# Side-chain swaps in a minibinder for an archaeal riboflavin kinase

The target was riboflavin kinase from a Hadesarchaea archaeon.

Target sequence: MSEDIELLLLLAEKGAAGSEVEVRLEDLAKELGCSRQTAHRRLVRLEKSGLIRRRLKGRRQLLEISERGRTSLQALLLRLEKTLRSTGSIRLTGTVTSGLGEGSYYMRIPHYMRQFEKVLGVRPYPGTLNVKLDRASEGKAAALREMPGTVVRGFKSETRTFGDVKVFLARLNGTETALIFPTRGHYRDVVEVISGRNLRRTLGLRDGDRVELEVIV

Starting minibinder: DKEAAKREKKIIFLALKLLLRENFPSNSKAFDKFFKKLEKAYKTASNEGFMDEVRKIFEEAES

The two are predicted to dock like this:
């Protein structure tokens, strides 16, 4: 298990998180400080756990870290970053987009709005700012979805059930905001940001503008 | 027990290397300077003391 993390990190250092990499088992064994046979067993264990994809080409190993493997690494990196930062914050980057529409739904419902107001400390602007994440930030967001956060509770109406929403306080380009993750969040590369202000007007943001989101965890 | 601590130190160091690469542009002199401090701490700190040295390095960088 710690052996699995070590190997996964070594593969990431070689670029296996972004592309398929070619390694010699002998070289990997030397870096791990173990026998060639032991290095092979550890690779097979990672493959069986779904953390890497592995192919053989002659005497070479062709290795790529899977989506599950990338999520595991990002969770580790987020925990380490939190430990090292004085505020315990995580940085995401991306670009403003208008594409989804679904997030504004929560901002029309008084039950959610009352709870968002308690989390924000101010009356929320009735809308979301959508941010399409950079690839590196997608992994961090996936890990945040798995972490503890503030929960805004859903409810049952006469006609339907409304799900919980996980919330993290944040700053978007230095402005106080919150990042929301509905239980049925569907897009891995887009996140929704709420605020007491209209962020587009307040910050002069348009679709395609780059933003930085500092998430408090 | 000693082998587990040694592995944990290595894991932390490898993870720090990845974390720094994500936070600095390619060929950054700031990255090189920061990484050299971490590399020195990795070589000189005890297995159990390494994370404390890392925290000190990051605290100095934030001040």
């Amino acid at each position: 298990m710690s052996e699995d993390i070590e190997l996964l990190l070594l593969l990431a250092e070689k670029g296996a998180a972004g592309s398929e990499v070619e390694v010699r088992l002998e070289d990997l064994a030397k870096e791990l400080g173990c026998s060639r046979q032991t290095a092979h067993r550890r690779l097979v264990r990672l493959e069986k756990s779904g953390l890497i994809r592995r192919r053989l080409k002659g005497r070479r190993q062709l290795l790529e870290i899977s989506e599950r493997g990338r999520t595991s690494l990002q969770a580790l990196l987020l925990r380490l970053e939190k430990t090292l930062r004085s505020t315990g914050s995580i940085r995401l980057t991306g670009t403003v987009t208008s594409g989804l529409g679904e997030g504004s739904y929560y901002m029309r419902i008084p039950h959610y709005m009352r709870q968002f107001e308690k989390v924000l400390g101010v009356r929320p602007y009735p809308g979301t700012l959508n941010v399409k994440l950079d690839r590196a930030s997608e992994g961090k967001a996936a890990a945040l979805r798995e972490m503890p956060g503030t929960v805004v509770r859903g409810f049952k109406s006469e006609t339907r059930t409304f799900g919980d929403v996980k919330v993290f306080l944040a700053r978007l380009n230095g402005t106080e905001t919150a990042l929301i993750f509905p239980t049925r969040g569907h897009y891995r590369d887009v996140v929704e940001v709420i605020s007491g202000r209209n962020l587009r007007r307040t910050l002069g943001l348009r679709d395609g503008d780059r933003v930085e989101l500092e998430v408090i965890v | 027990d000693k082998e587990a601590a040694k592995r944990e130190k290595k894991i932390i160091f490898l993870a720090l290397k990845l974390l720094l690469r994500e936070n600095f542009p390619s060929n950054s002199k700031a990255f090189d300077k920061f990484f050299k401090k971490l590399e020195k701490a990795y070589k000189t700190a005890s297995n159990e003391g390494f994370m404390d040295e890392v925290r000190k390095i990051f605290e100095e960088a934030e001040s």

All structures here were modeled, and every effect on binding is a computed estimate that has not been tested at the bench.

## Helix 1 and the adjoining loop

The first variant changed glutamate 22 to glutamine in the binder's helix 1, and predicted binding was stronger. Glu22 had hydrogen-bonded to the target's Gln74. Gln22 kept that bond and also rested against target Ala136, perhaps because a neutral amide is easier to tuck beside a nonpolar group than a carboxylate is. This variant became the baseline.

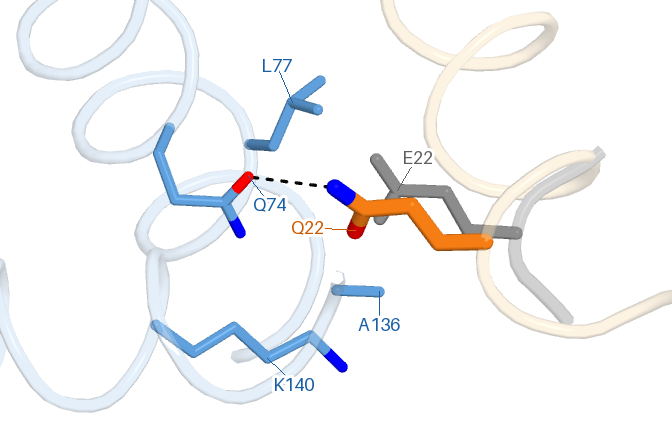
Glutamate 22 to glutamine near target Gln74, Leu77, Ala136 and Lys140, with the old side chain in gray, the new one in orange and target residues in blue. Throughout, dashed lines are the polar contacts of just the one model drawn; some don't hold up in repeat predictions, and the text doesn't count them.

Swapping proline 25 to valine in the binder's loop was predicted to be neutral. Neither residue made lasting contact with the target. Binder Lys17 stopped packing against target Glu13, at no evident cost, and the baseline stayed as it was.

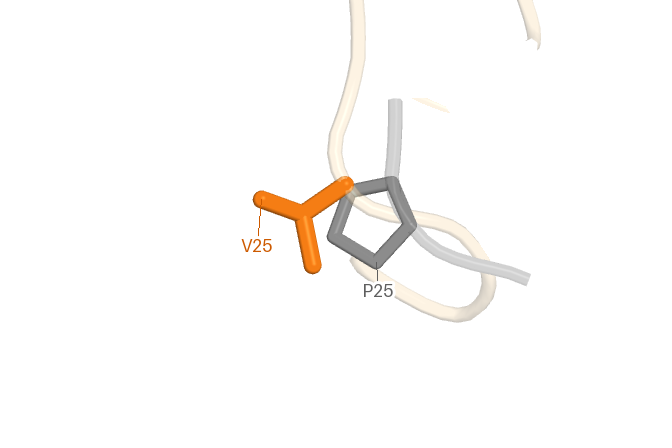
Proline 25 to valine, with no target residue close enough to show.

Lysine 10 to arginine, in helix 1, left predicted binding about the same. Like lysine, arginine formed a salt bridge with target Glu6 and a hydrogen bond to the backbone of target Glu31, although it lost the packing against Glu6. One long, positive side chain seemed to stand in for the other, and the swap was set aside.

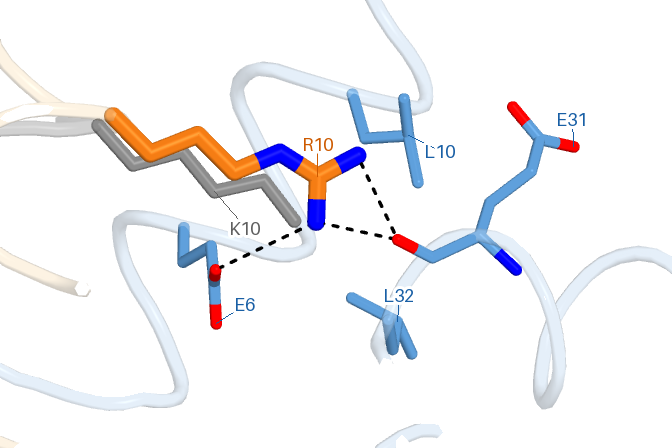
Lysine 10 to arginine beside target Glu6, Leu10, Glu31 and Leu32.

In the loop, serine 26 to aspartate was predicted to be tolerated, with no gain. The new negative charge found no steady partner on the target, just as the serine had found none. The baseline was unchanged.

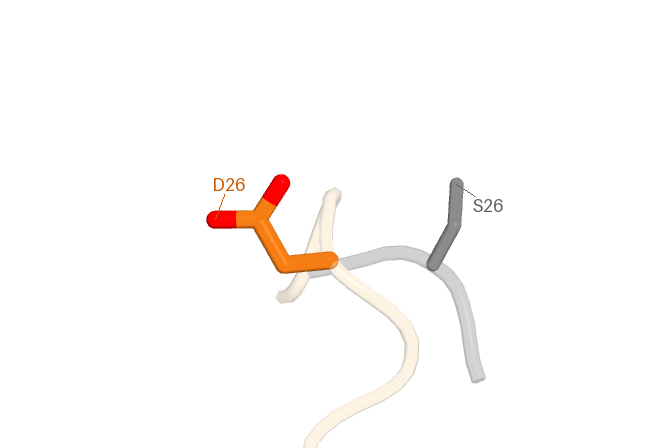
Serine 26 to aspartate, with no target residue within drawing range.

Combining lysine 10 to arginine, proline 25 to valine and serine 26 to aspartate gave a better predicted binder. Arg10 kept the polar contacts of Lys10, while the loop now engaged the target: Val25 packed against Arg135 and Ala136, and Asp26 formed a salt bridge with Arg135. No swap had helped alone, so the gain appeared cooperative, possibly because replacing the rigid proline let the aspartate reach its partner. All three entered the baseline.

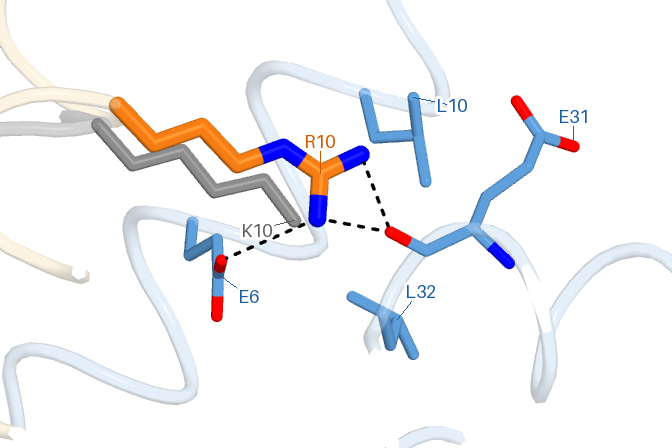
Lysine 10 to arginine in the combined variant, with target Glu6, Leu10, Glu31 and Leu32.

Arginine 10 to tyrosine made little difference to predicted binding. The ring only grazed target Leu10, giving up the salt bridge to Glu6 and the bond to the Glu31 backbone. Binder Arg7 also lost its hold on target Ser2 and Glu3, while binder Glu62 gained packing against target Arg85. The contacts did not readily explain why these losses cost so little. Arg10 stayed.

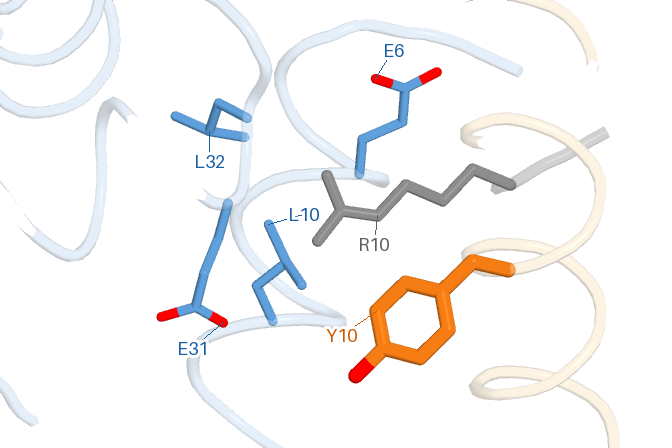
Arginine 10 to tyrosine near target Glu6, Leu10, Glu31 and Leu32.

## Helix 3 and the loop

Near the end of the binder's helix 3, glutamate 62 to glutamine was predicted to be neutral. Glu62 had hydrogen-bonded to target Ser86, including its backbone, whereas Gln62 bonded to target Arg85. Trading one polar partner for another apparently came out even, and the baseline kept its glutamate.

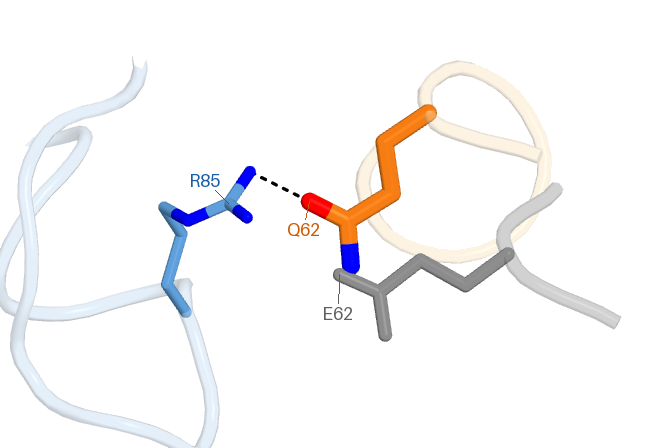
Glutamate 62 to glutamine beside target Arg85, with the old binder laid onto the new pose.

With aspartate 26 changed to tryptophan, predicted binding was weaker. The large ring lay against target Asp134 and Arg210, but the salt bridge to Arg135 was gone, as was binder Val25's packing on that arginine. The new surface contact apparently could not replace the charge pair, and the swap was dropped.

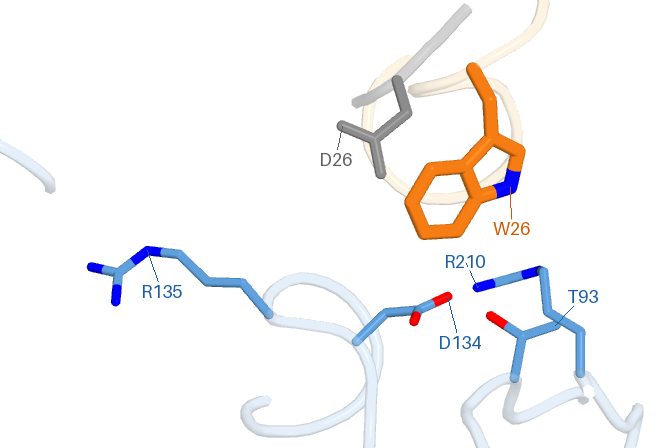
Aspartate 26 to tryptophan among target Thr93, Asp134, Arg135 and Arg210.

Aspartate 26 to phenylalanine also produced a poorer predicted binder. Phe26 leaned on target Arg210, and both loop residues again let go of Arg135, although binder Glu62 gained packing on target Ser86. Two aromatic rings with the same result suggested that this spot valued negative charge over bulk. Asp26 remained.

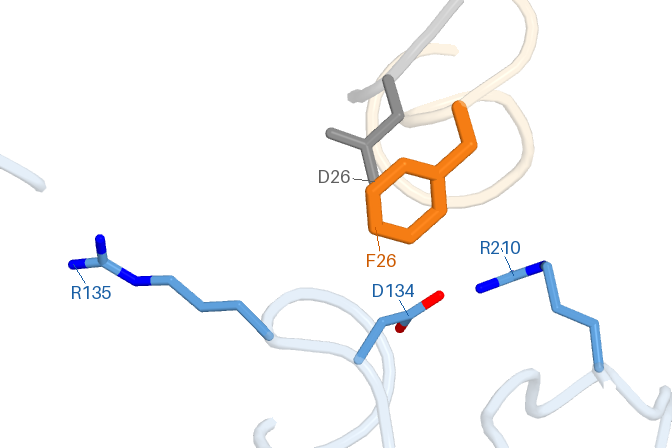
Aspartate 26 to phenylalanine near target Asp134, Arg135 and Arg210.

Glutamate 59 to glutamine, in helix 3, was predicted to be beneficial. Glu59 had no consistent target contact, but Gln59 hydrogen-bonded to the backbone of target Leu84. An amide can donate a hydrogen bond to a backbone carbonyl, which a charged carboxylate cannot, and that may explain the gain. Binder Asp26 also added packing on target Arg135, though binder Glu62 now sat near the like-charged target Glu81. This variant became the baseline.

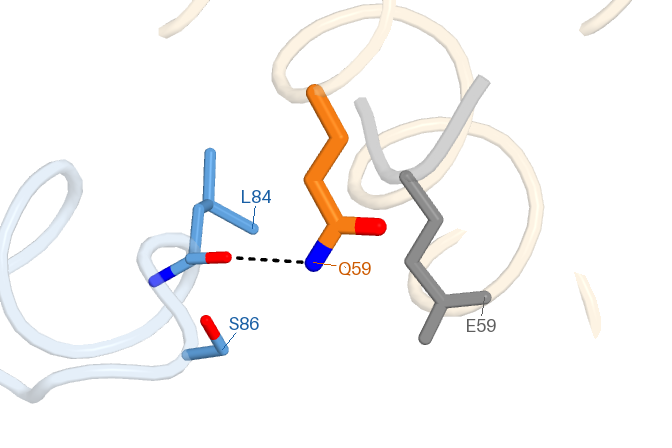
Glutamate 59 to glutamine beside target Leu84 and Ser86.

## The start of helix 1

Changing arginine 7 to phenylalanine was predicted to be deleterious. The ring still packed against target Ser2, Glu3 and Glu6, but could not form arginine's salt bridges to those glutamates. Binder Ile11 also lost contact with target Ser2, Ile5 and Leu9. Removing a positive charge near target Arg42 and gaining contacts elsewhere did not appear to compensate, so Arg7 was retained.

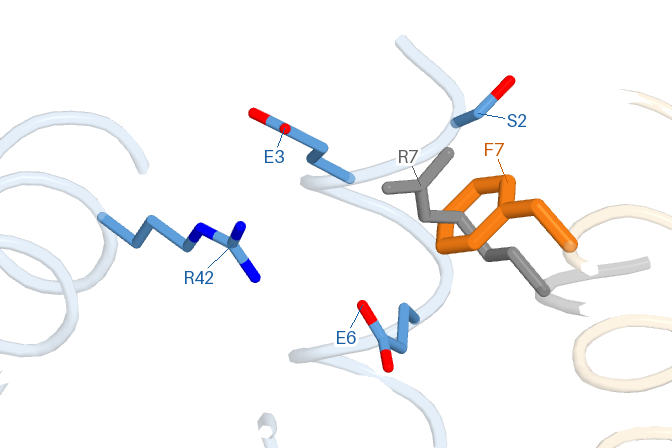
Arginine 7 to phenylalanine with target Ser2, Glu3, Glu6 and Arg42.

## Across the helices and the loop

One variant combined leucine 14 to phenylalanine in helix 1, aspartate 26 to asparagine in the loop and phenylalanine 58 to isoleucine in helix 3. Predicted binding was much weaker. Leu14 had packed on target Leu9, but Phe14 merely brushed Leu9 and Leu10. Uncharged Asn26 lost target Arg135, and the smaller Ile58 lost the contacts Phe58 had made with target Glu81, Leu84 and Arg85. Binder Val25 and Gln59 lost their partners too. With damage so widespread, no single swap could be blamed, and none was kept.

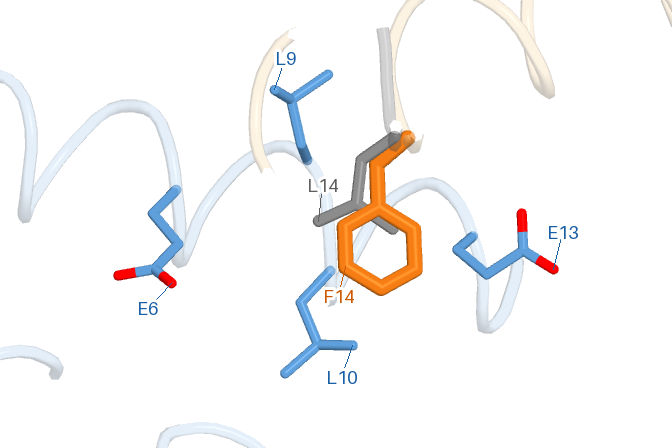
Leucine 14 to phenylalanine near target Glu6, Leu9, Leu10 and Glu13.

Together, lysine 17 to asparagine, leucine 18 to tyrosine and aspartate 26 to glutamine were predicted to be severely damaging. In helix 1, the short, neutral Asn17 hardly reached target Glu13, Lys17's salt-bridge partner. Tyr18 still packed on target Ala12 and Leu77, but neighboring Leu19 lost target Leu80 and Glu81. In the loop, Gln26 no longer held target Arg135. Lost charge pairing and crowding by the tyrosine could each have contributed. The baseline stood.

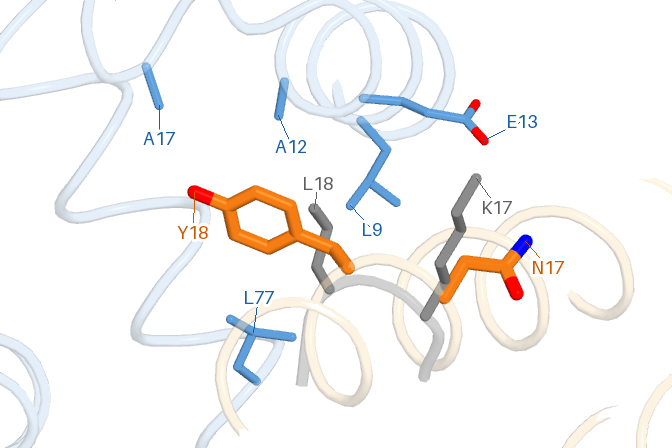
Leucine 18 to tyrosine and lysine 17 to asparagine, with target Leu9, Ala12, Glu13, Ala17 and Leu77.

A far poorer predicted binder came from arginine 7 to serine, leucine 18 to methionine and valine 25 to serine. Ser7 lost the salt bridges and only skimmed target Ser2 and Glu6, while Ser25 gave up valine's packing on target Arg135 and Ala136. Flexible Met18 kept target Ala12 and Leu77 and added Leu73. The small serines looked the likelier culprits, but neither was tried alone, and all three swaps were discarded.

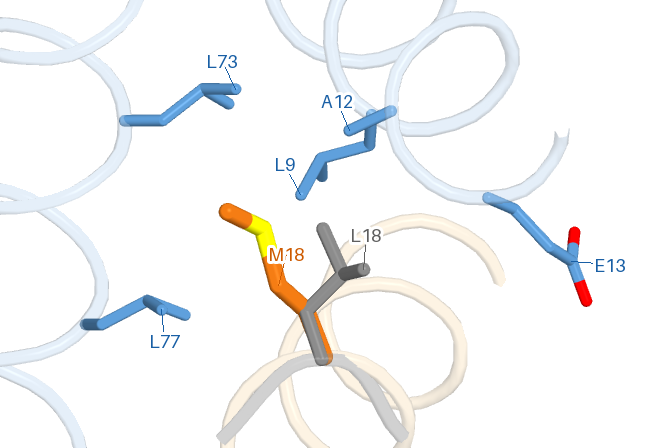
Leucine 18 to methionine among target Leu9, Ala12, Glu13, Leu73 and Leu77.

Reverting valine 25 to proline was predicted to be strongly deleterious. Proline lost the packing on target Arg135 and Ala136, and binder Asp26 lost both its packing and its salt bridge with Arg135. Proline and valine had been interchangeable while position 26 was serine, which supported the idea that valine and aspartate worked as a pair. Val25 stayed.

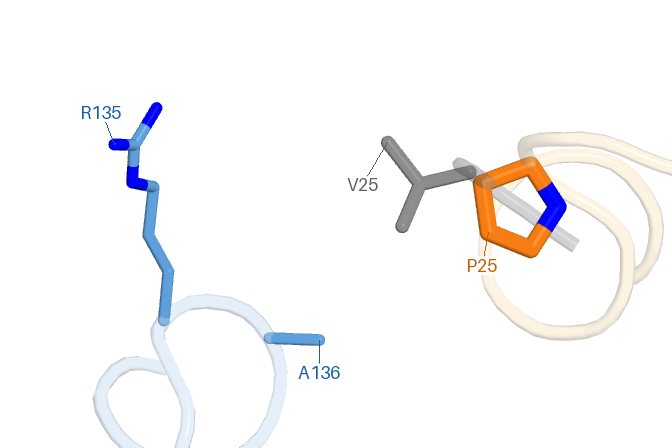
Valine 25 to proline beside target Arg135 and Ala136.

Predicted binding was weaker with lysine 17 to glutamate and leucine 19 to isoleucine in helix 1, plus arginine 55 to tyrosine in helix 3. Glu17 replaced the salt bridge to target Glu13 with a like-charge pairing. Ile19 kept leucine's contacts with target Leu77, Leu80 and Glu81, and Tyr55 extended arginine's packing from target Leu84 to Thr83. The loop also lost its packing on the target. Repulsion was a plausible cause, though it was not isolated, and the baseline did not change.

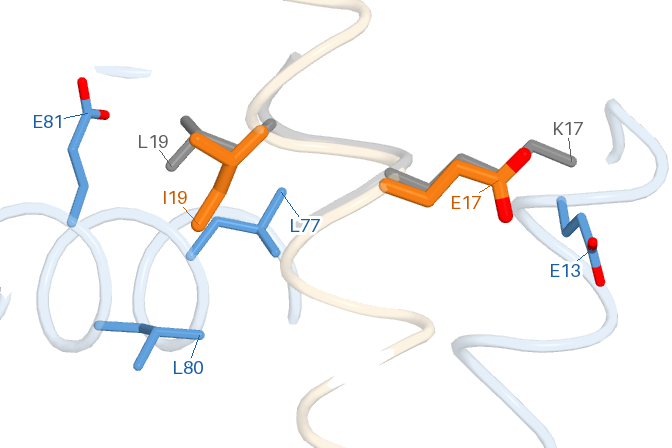
Leucine 19 to isoleucine and lysine 17 to glutamate, with target Glu13, Leu77, Leu80 and Glu81.

## The resulting interface

The best design carried Arg10, Gln22, Val25, Asp26 and Gln59. It was a far better predicted binder than the starting design, with a confidently modeled interface.

Final sequence: DKEAAKREKRIIFLALKLLLRQNFVDNSKAFDKFFKKLEKAYKTASNEGFMDEVRKIFQEAES

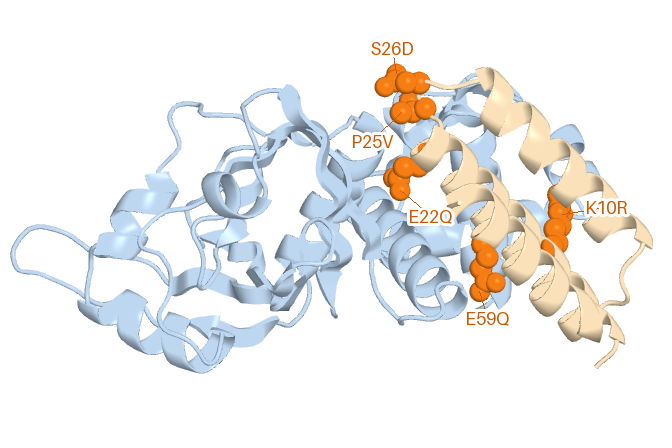
The whole final complex, with the target in pale blue, the binder in pale orange and side chains that differ from the start as orange spheres.

The predictions favored a nonpolar center with matched polar contacts around it. Binder Ile11, Leu14, Ala15, Leu18 and Leu19 covered target Ile5, Leu9, Ala12, Leu77 and Leu80, while Val54 and Phe58 lay against Leu84. Swaps in this center came only in combinations, so its exact size preferences remained uncertain.

Facing target Glu3 and Glu6, the models preferred arginine at binder position 7. Lys17 complemented target Glu13, though it too was never changed alone. Neutral glutamines did better than glutamates at 22 and 59, hydrogen-bonding to target Gln74 and the Leu84 backbone, while positions 10 and 62 were more forgiving. At target Arg135 and Ala136, the predictions favored nonpolar Val25 together with negative Asp26. They argued against proline at 25 beside that aspartate, against aromatic rings at 7 or 26 and, more tentatively, against a negative charge at 17.